Here is the document:

# Reading a nanobody's interface with a YolD-like protein

The target is a YolD-like family protein from Bacillus.

Target sequence: MMLPEHVSLLRELESNRNRMKRPVLDMSQIEDMERVICEAMEFNMPVQFAVFKPLPFLNGVEMGEVIYIEGKIHYINQTRKVFHVVDSKGDTNLIKFEDVVGVKAK

Starting nanobody, numbered sequentially: EVQLVESGGGVVQPGGSLRLSCAASGFTLSNYPVYWYRQAAGIERELIASILGESITDYVDSVKGRFTISRDNSENTMYLQMNSLRAEDTGLYYCAAGHLFSEPYGNSLYWGQGTLVTVSS

Predicted complex (target, then binder):
Amino acid sequence: MMLPEHVSLLRELESNRNRMKRPVLDMSQIEDMERVICEAMEFNMPVQFAVFKPLPFLNGVEMGEVIYIEGKIHYINQTRKVFHVVDSKGDTNLIKFEDVVGVKAK
Amino acid sequence: EVQLVESGGGVVQPGGSLRLSCAASGFTLSNYPVYWYRQAAGIERELIASILGESITDYVDSVKGRFTISRDNSENTMYLQMNSLRAEDTGLYYCAAGHLFSEPYGNSLYWGQGTLVTVSS
Repeated sequence: MMLPEHVSLLRELESNRNRMKRPVLDMSQIEDMERVICEAMEFNMPVQFAVFKPLPFLNGVEMGEVIYIEGKIHYINQTRKVFHVVDSKGDTNLIKFEDVVGVKAK
Repeated sequence: EVQLVESGGGVVQPGGSLRLSCAASGFTLSNYPVYWYRQAAGIERELIASILGESITDYVDSVKGRFTISRDNSENTMYLQMNSLRAEDTGLYYCAAGHLFSEPYGNSLYWGQGTLVTVSS
């Protein structure tokens, strides 16, 4: 039987293994994402966003995980810098520009 | 040398129209999202219109329905058609080009020098 502090440590280690620093995108990645977005909106095609979700800072460093949101881009709010993405259930997902770390066609 | 040059500003009465032009040189404008910003006295520069690709446009609510952003890739030029002008539209108008996912310090927009629009009775 494992002691309670051993179970807590194992859970902490498991929760940390998918954490990462916020990705820094280069110009080529930005250009590719823009191309995918433009094509998808022009042809009304669904896309998959890779979205960085911040978690509590570790040692003063922003940490997080990447989640995936699929849907069609309904609207780009340039003032608020968010995408309005409608998924297959019809729900609108608001995705901040700064949290997008990838986009691909589906 | 990369350059954006605005033209078409001037003095107009309320309800009037103006068409602003922004000519690009030193780069191919069609490779970039393009934008119009405006700056009234004592206020920070604000984004008012954008176009992605050929037809993906967005406007701030205060100009929606009155202003139309467009571009002519064969002339390497973008435009802002401004109709039903109001006193509140007075300010310096800047064109800009640059990627949608600009990072804070790594991907700056290219800016024009501005053209003045004055709406007064």

All structures and binding changes here are computed predictions, unconfirmed by measurement.

## CDR3 position 101 and CDR1

Problem: What is the predicted binding outcome of F101L in the starting nanobody?

Solution: No meaningful shift. In CDR3, F101 rests against the target's I30, M33, I37, F83 and V100. Leucine keeps M33 and F83 and picks up F97, apparently enough nonpolar contact to compensate. The start remains the current lead.

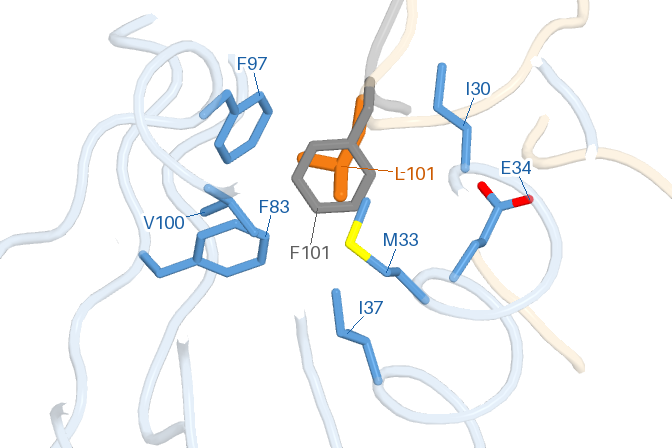
F101L beside target I30, M33, I37, F83 and F97, with the old side chain gray, the new one orange and target residues blue. The close-ups each come from a single predicted structure, whose polar contacts are dashed; the discussion ignores those that don't recur across predictions.

Problem: For predicted binding, is Y32F with F101L an upgrade or a downgrade?

Solution: Neither, so the lead stands. Position 32 in CDR1 has no lasting target contact with either ring. L101 sits as before, and a new salt bridge from binder E103 to target K81 brings no net gain.

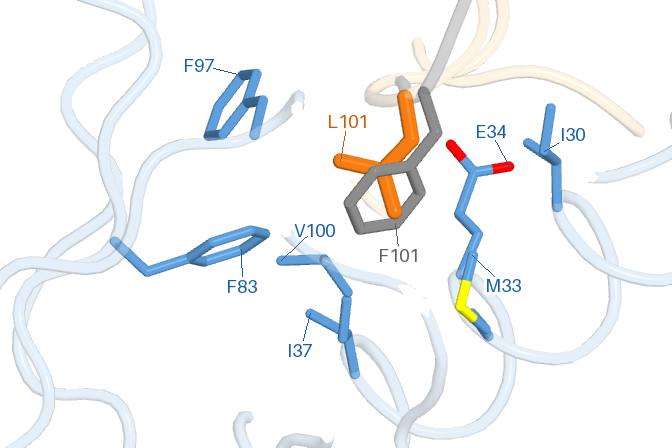
F101L among target M33, F83 and F97.

Problem: Where does P33H with F101N stand against the current lead in predicted binding?

Solution: Far behind. The lead's P33, in CDR1, touches target E34, while F101 occupies a hydrophobic patch. This candidate cannot be placed reliably. Polar asparagine may suit that patch poorly, but the swaps come together.

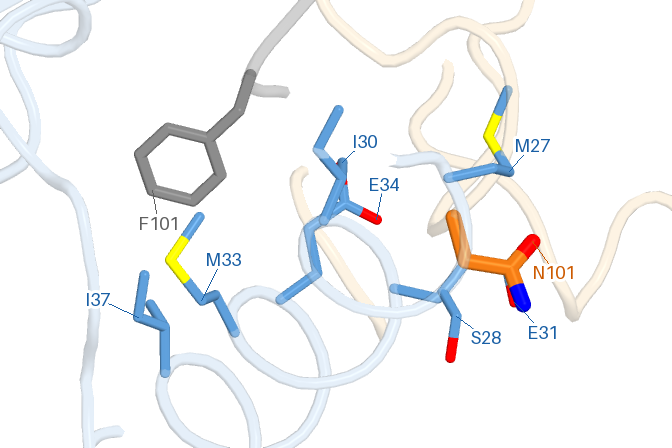
F101N, overlaid on the earlier pose, near target I30, M33 and I37.

Problem: Does P33H alone make a better predicted binder?

Solution: Yes, and it becomes the current lead. Histidine still leans on target E34 and adds a hydrogen bond that proline cannot donate. The binder's F101 backbone also bonds to E34, and its L52 and L100 reach target Q78. This points to F101N as the previous candidate's liability.

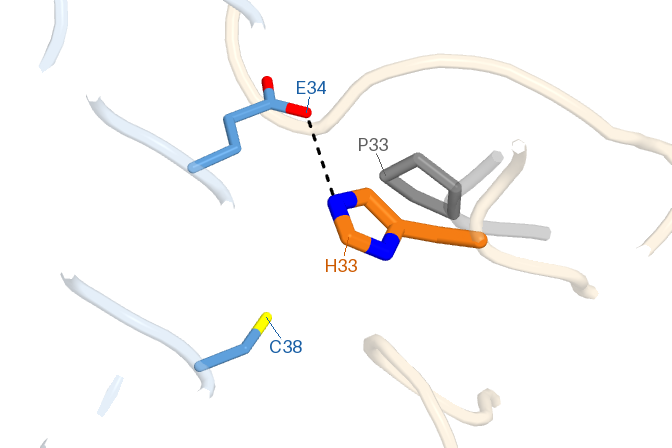
P33H beside target E34 and C38.

## The CDR3 core and its surroundings

Problem: What does L100E do to predicted binding?

Solution: It causes a large reduction. In CDR3, L100 lies against target E34, I76, Q78, F83 and F97, its backbone hydrogen-bonded to E34. Glutamate leaves no dependable binding geometry, plausibly because it brings negative charge among aromatic rings and beside another acid.

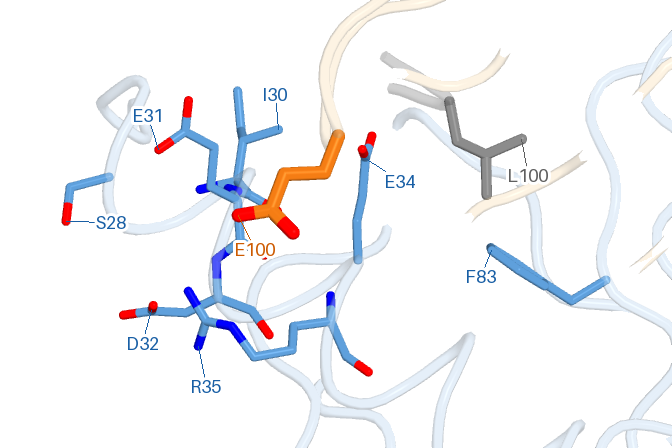
L100E, overlaid on the earlier pose, near target E31, E34 and F83.

Problem: Is L100M with Y105W a predicted upgrade or downgrade?

Solution: A sideways move, and neither swap is kept. Flexible, nonpolar methionine preserves the backbone bond to target E34 and most of leucine's packing. Further along CDR3, Y105 touches target L25 and I30 and bonds to the backbone of target V100, whereas tryptophan only grazes M27.

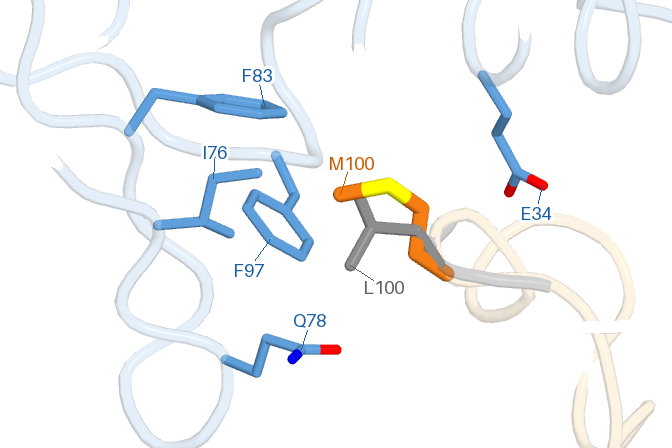
L100M among target E34, I76, F83 and F97.

Problem: Where does D58N with F101V fall relative to the current lead in modelled binding?

Solution: Far behind. D58, in CDR2, only brushes target Y75 and I76 in the lead, while F101 is deeply engaged. The candidate's placement is uncertain. Valine may be too short for the hydrophobic patch, though neither swap is tested alone.

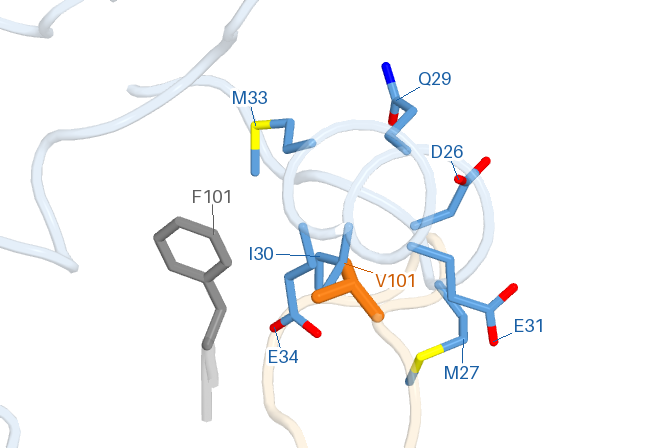
F101V, overlaid on the earlier pose, near target I30, M33 and E34.

Problem: Do L100D and Y105H together improve predicted binding?

Solution: No, they make it much worse. No trustworthy arrangement replaces the lead's, where L100 meets target F83 and F97 and Y105 meets L25 and I30. Aspartate probably shares glutamate's difficulty, but Y105H may contribute.

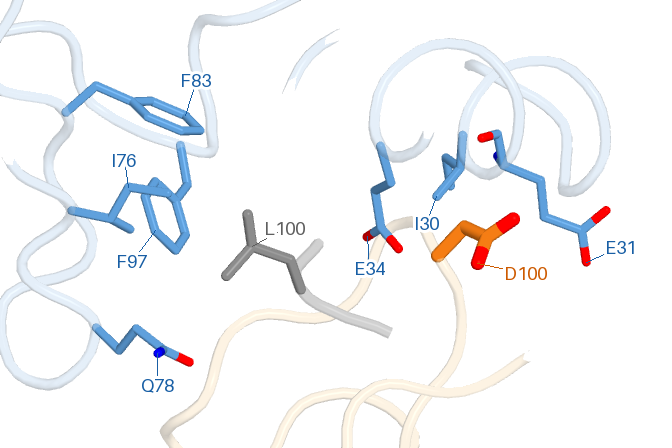
L100D, overlaid on the earlier pose, near target E34, F83 and F97.

## Contacts across the three loops

Problem: What is the expected binding outcome of H33A?

Solution: A reduction, so H33 stays. Alanine hardly reaches target E34, and both histidine's hydrogen bond and the F101 backbone bond to that residue disappear. A methyl group seems too small to maintain the packing that histidine or proline provides.

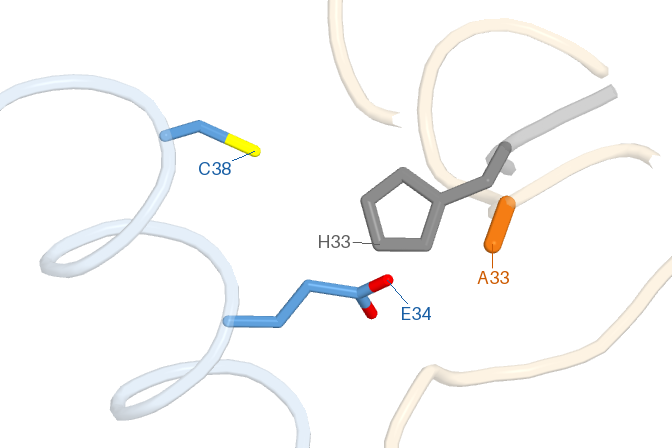
H33A beside target E34 and C38.

Problem: For modelled binding, is D58Y an upgrade or a downgrade?

Solution: An upgrade, giving a lead with H33 and Y58. Where aspartate skims target Y75 and I76, tyrosine lies against Q78 and hydrogen-bonds to T79's side chain and backbone. The benefit could come from these contacts or from removing a poorly paired charge.

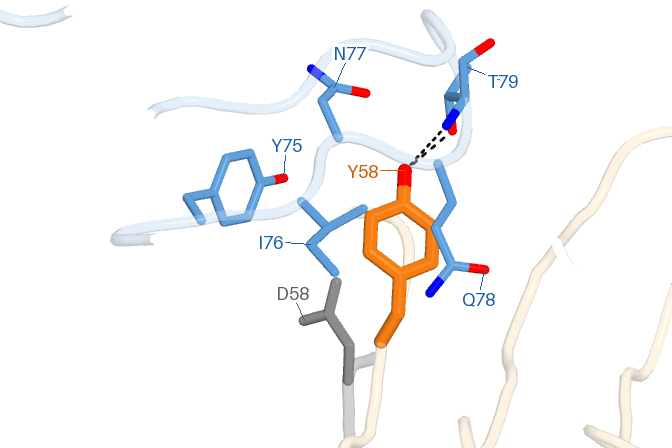
D58Y beside target Y75, I76, Q78 and T79.

Problem: Where does L100H stand against the current lead in predicted binding?

Solution: Far behind. Leucine nestles against target F83 and F97, while the histidine candidate finds no convincing fit. Its rigid, polar ring is likely a poor match for that greasy surface.

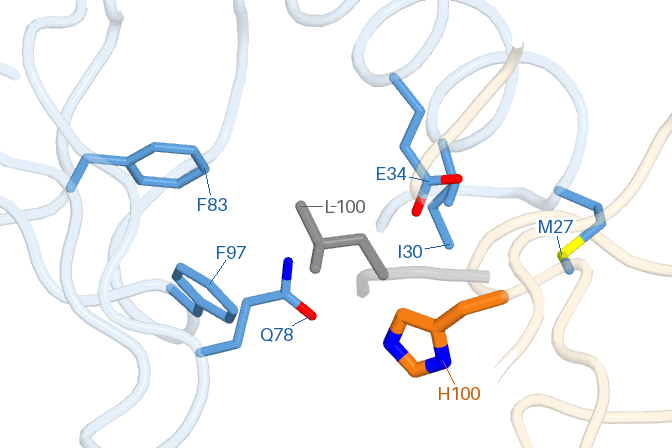
L100H, overlaid on the earlier pose, near target E34, F83 and F97.

Problem: Does H33P with P104V make a better predicted binder?

Solution: Yes, and both swaps join Y58 in the current lead. Restored P33 touches target E34 without histidine's hydrogen bond. In CDR3, P104 scarcely meets target E98, whereas valine settles against F97 and E98. Binder H99 also gains a hydrogen bond to target E31, and Y58 reaches Y75, although some packing on target M27 and Q78 is lost. Since histidine beats proline earlier, valine is a plausible contributor, but no candidate isolates it.

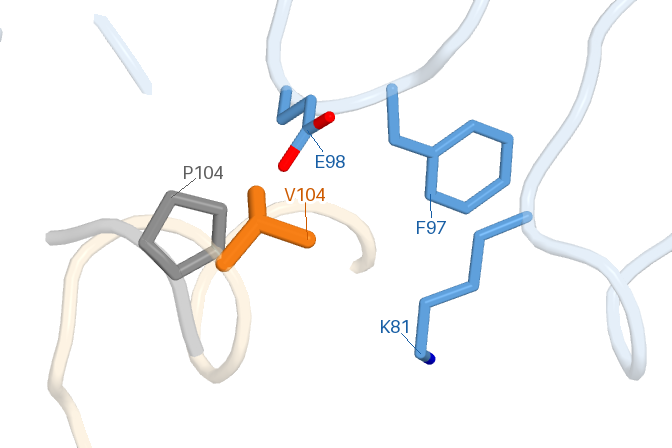
P104V beside target K81, F97 and E98.

Problem: What is the computed binding outcome of L100V?

Solution: A reduction, so leucine stays. Valine retains the backbone bond to target E34 and contact with F97, but loses packing against E34 and F83. Hydrophobicity alone appears insufficient without the reach of leucine or methionine.

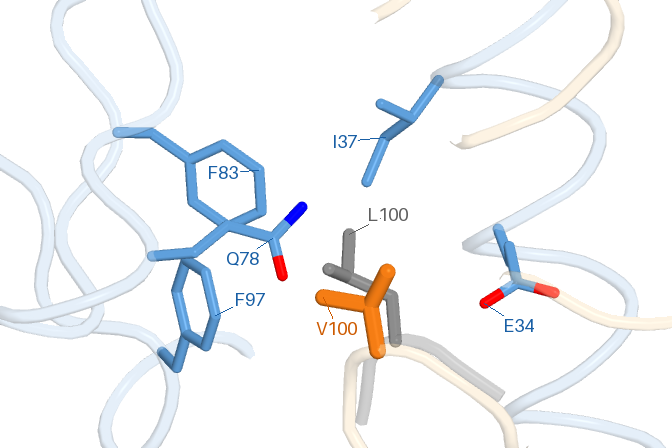
L100V among target E34, F83 and F97.

## CDR2 position 58 and the CDR3 flank

Problem: Is Y58L an upgrade or a downgrade for predicted binding?

Solution: Neither, and tyrosine is retained. Y58 spans target Y75, N77, Q78 and T79. Leucine touches I76 and Q78 and forfeits the hydrogen bonds to T79, suggesting they are dispensable.

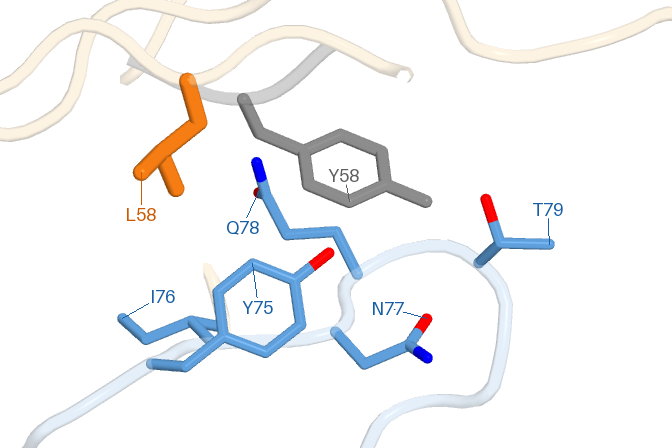
Y58L beside target I76, Q78 and T79.

Problem: Where does N107P sit relative to the current lead in expected binding?

Solution: Level with it, so the lead is unchanged. Either residue at this CDR3 position touches target M27. Binder H99 gains contact with target M27 and I30, and L100 with Q78, without evident benefit.

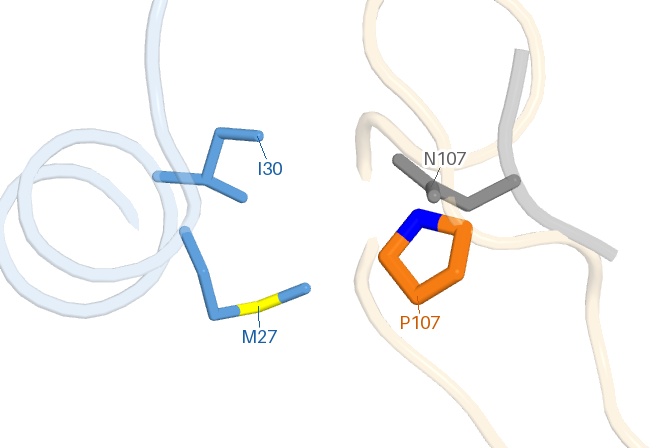
N107P beside target M27 and I30.

Problem: Does Y58A improve modelled binding?

Solution: No, it is about the same and is not adopted. Alanine gives up all of tyrosine's steady contacts, while binder L100 reaches target Q78 and E103 rests on K81. The contacts do not readily explain why losing the ring costs so little.

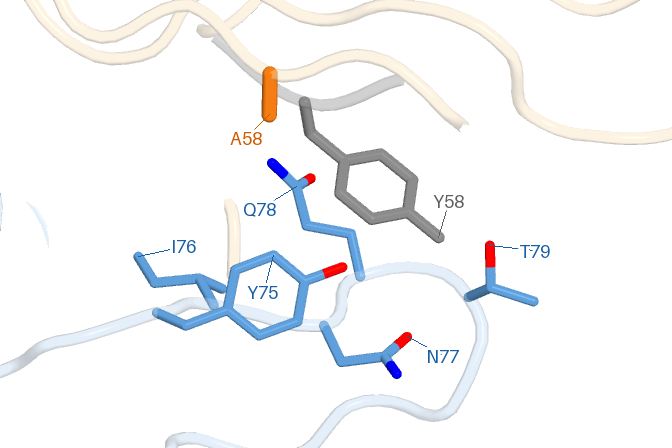
Y58A beside target Y75, Q78 and T79.

Problem: What is the predicted binding outcome of Y58I?

Solution: No meaningful shift, and Y58 remains. Isoleucine merely grazes target I76 and Q78, losing the T79 bonds, while binder S55 gains a hydrogen bond to target E42. With leucine, alanine and isoleucine all matching tyrosine, the earlier gain probably owes more to removing aspartate than to adding a ring.

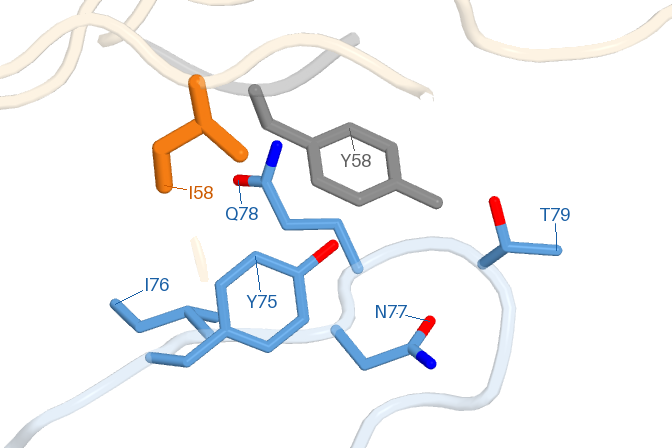
Y58I beside target I76, Q78 and T79.

## The whole interface

The best design overall carries D58Y and P104V, with position 33 back at proline, and is predicted to bind far better than the start.

Final sequence: EVQLVESGGGVVQPGGSLRLSCAASGFTLSNYPVYWYRQAAGIERELIASILGESITYYVDSVKGRFTISRDNSENTMYLQMNSLRAEDTGLYYCAAGHLFSEVYGNSLYWGQGTLVTVSS

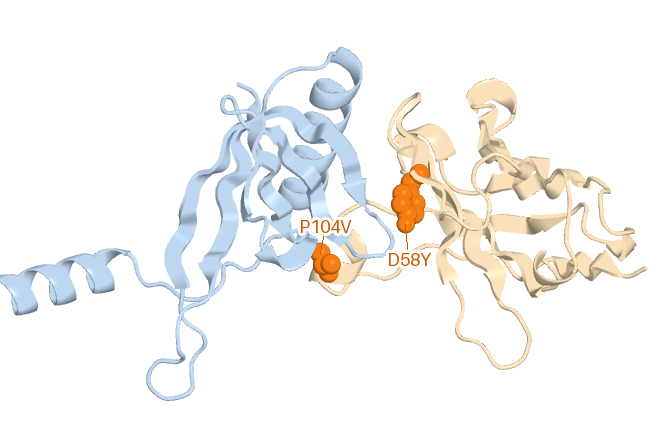
The final complex, with the target pale blue, the binder pale orange and the D58Y and P104V side chains as orange spheres.

The predictions favor a hydrophobic CDR3 core against the target's I30, M33, I37, F83 and F97. Binder position 100 does best with a long nonpolar side chain, leucine or apparently methionine, and position 101 with phenylalanine or leucine. The favored design extends this surface with V104 against target F97 and E98.

Around that core, target E34 accepts hydrogen bonds from binder H99 and the L100 backbone. Histidine or proline at binder position 33 can sit against it, while alanine fares worse than histidine. Position 58 accepts uncharged side chains of very different sizes.

The predictions argue against aspartate at 58 and against charged, polar or shortened side chains at 100. Asparagine and valine at 101 also look best avoided, though that evidence comes from paired swaps.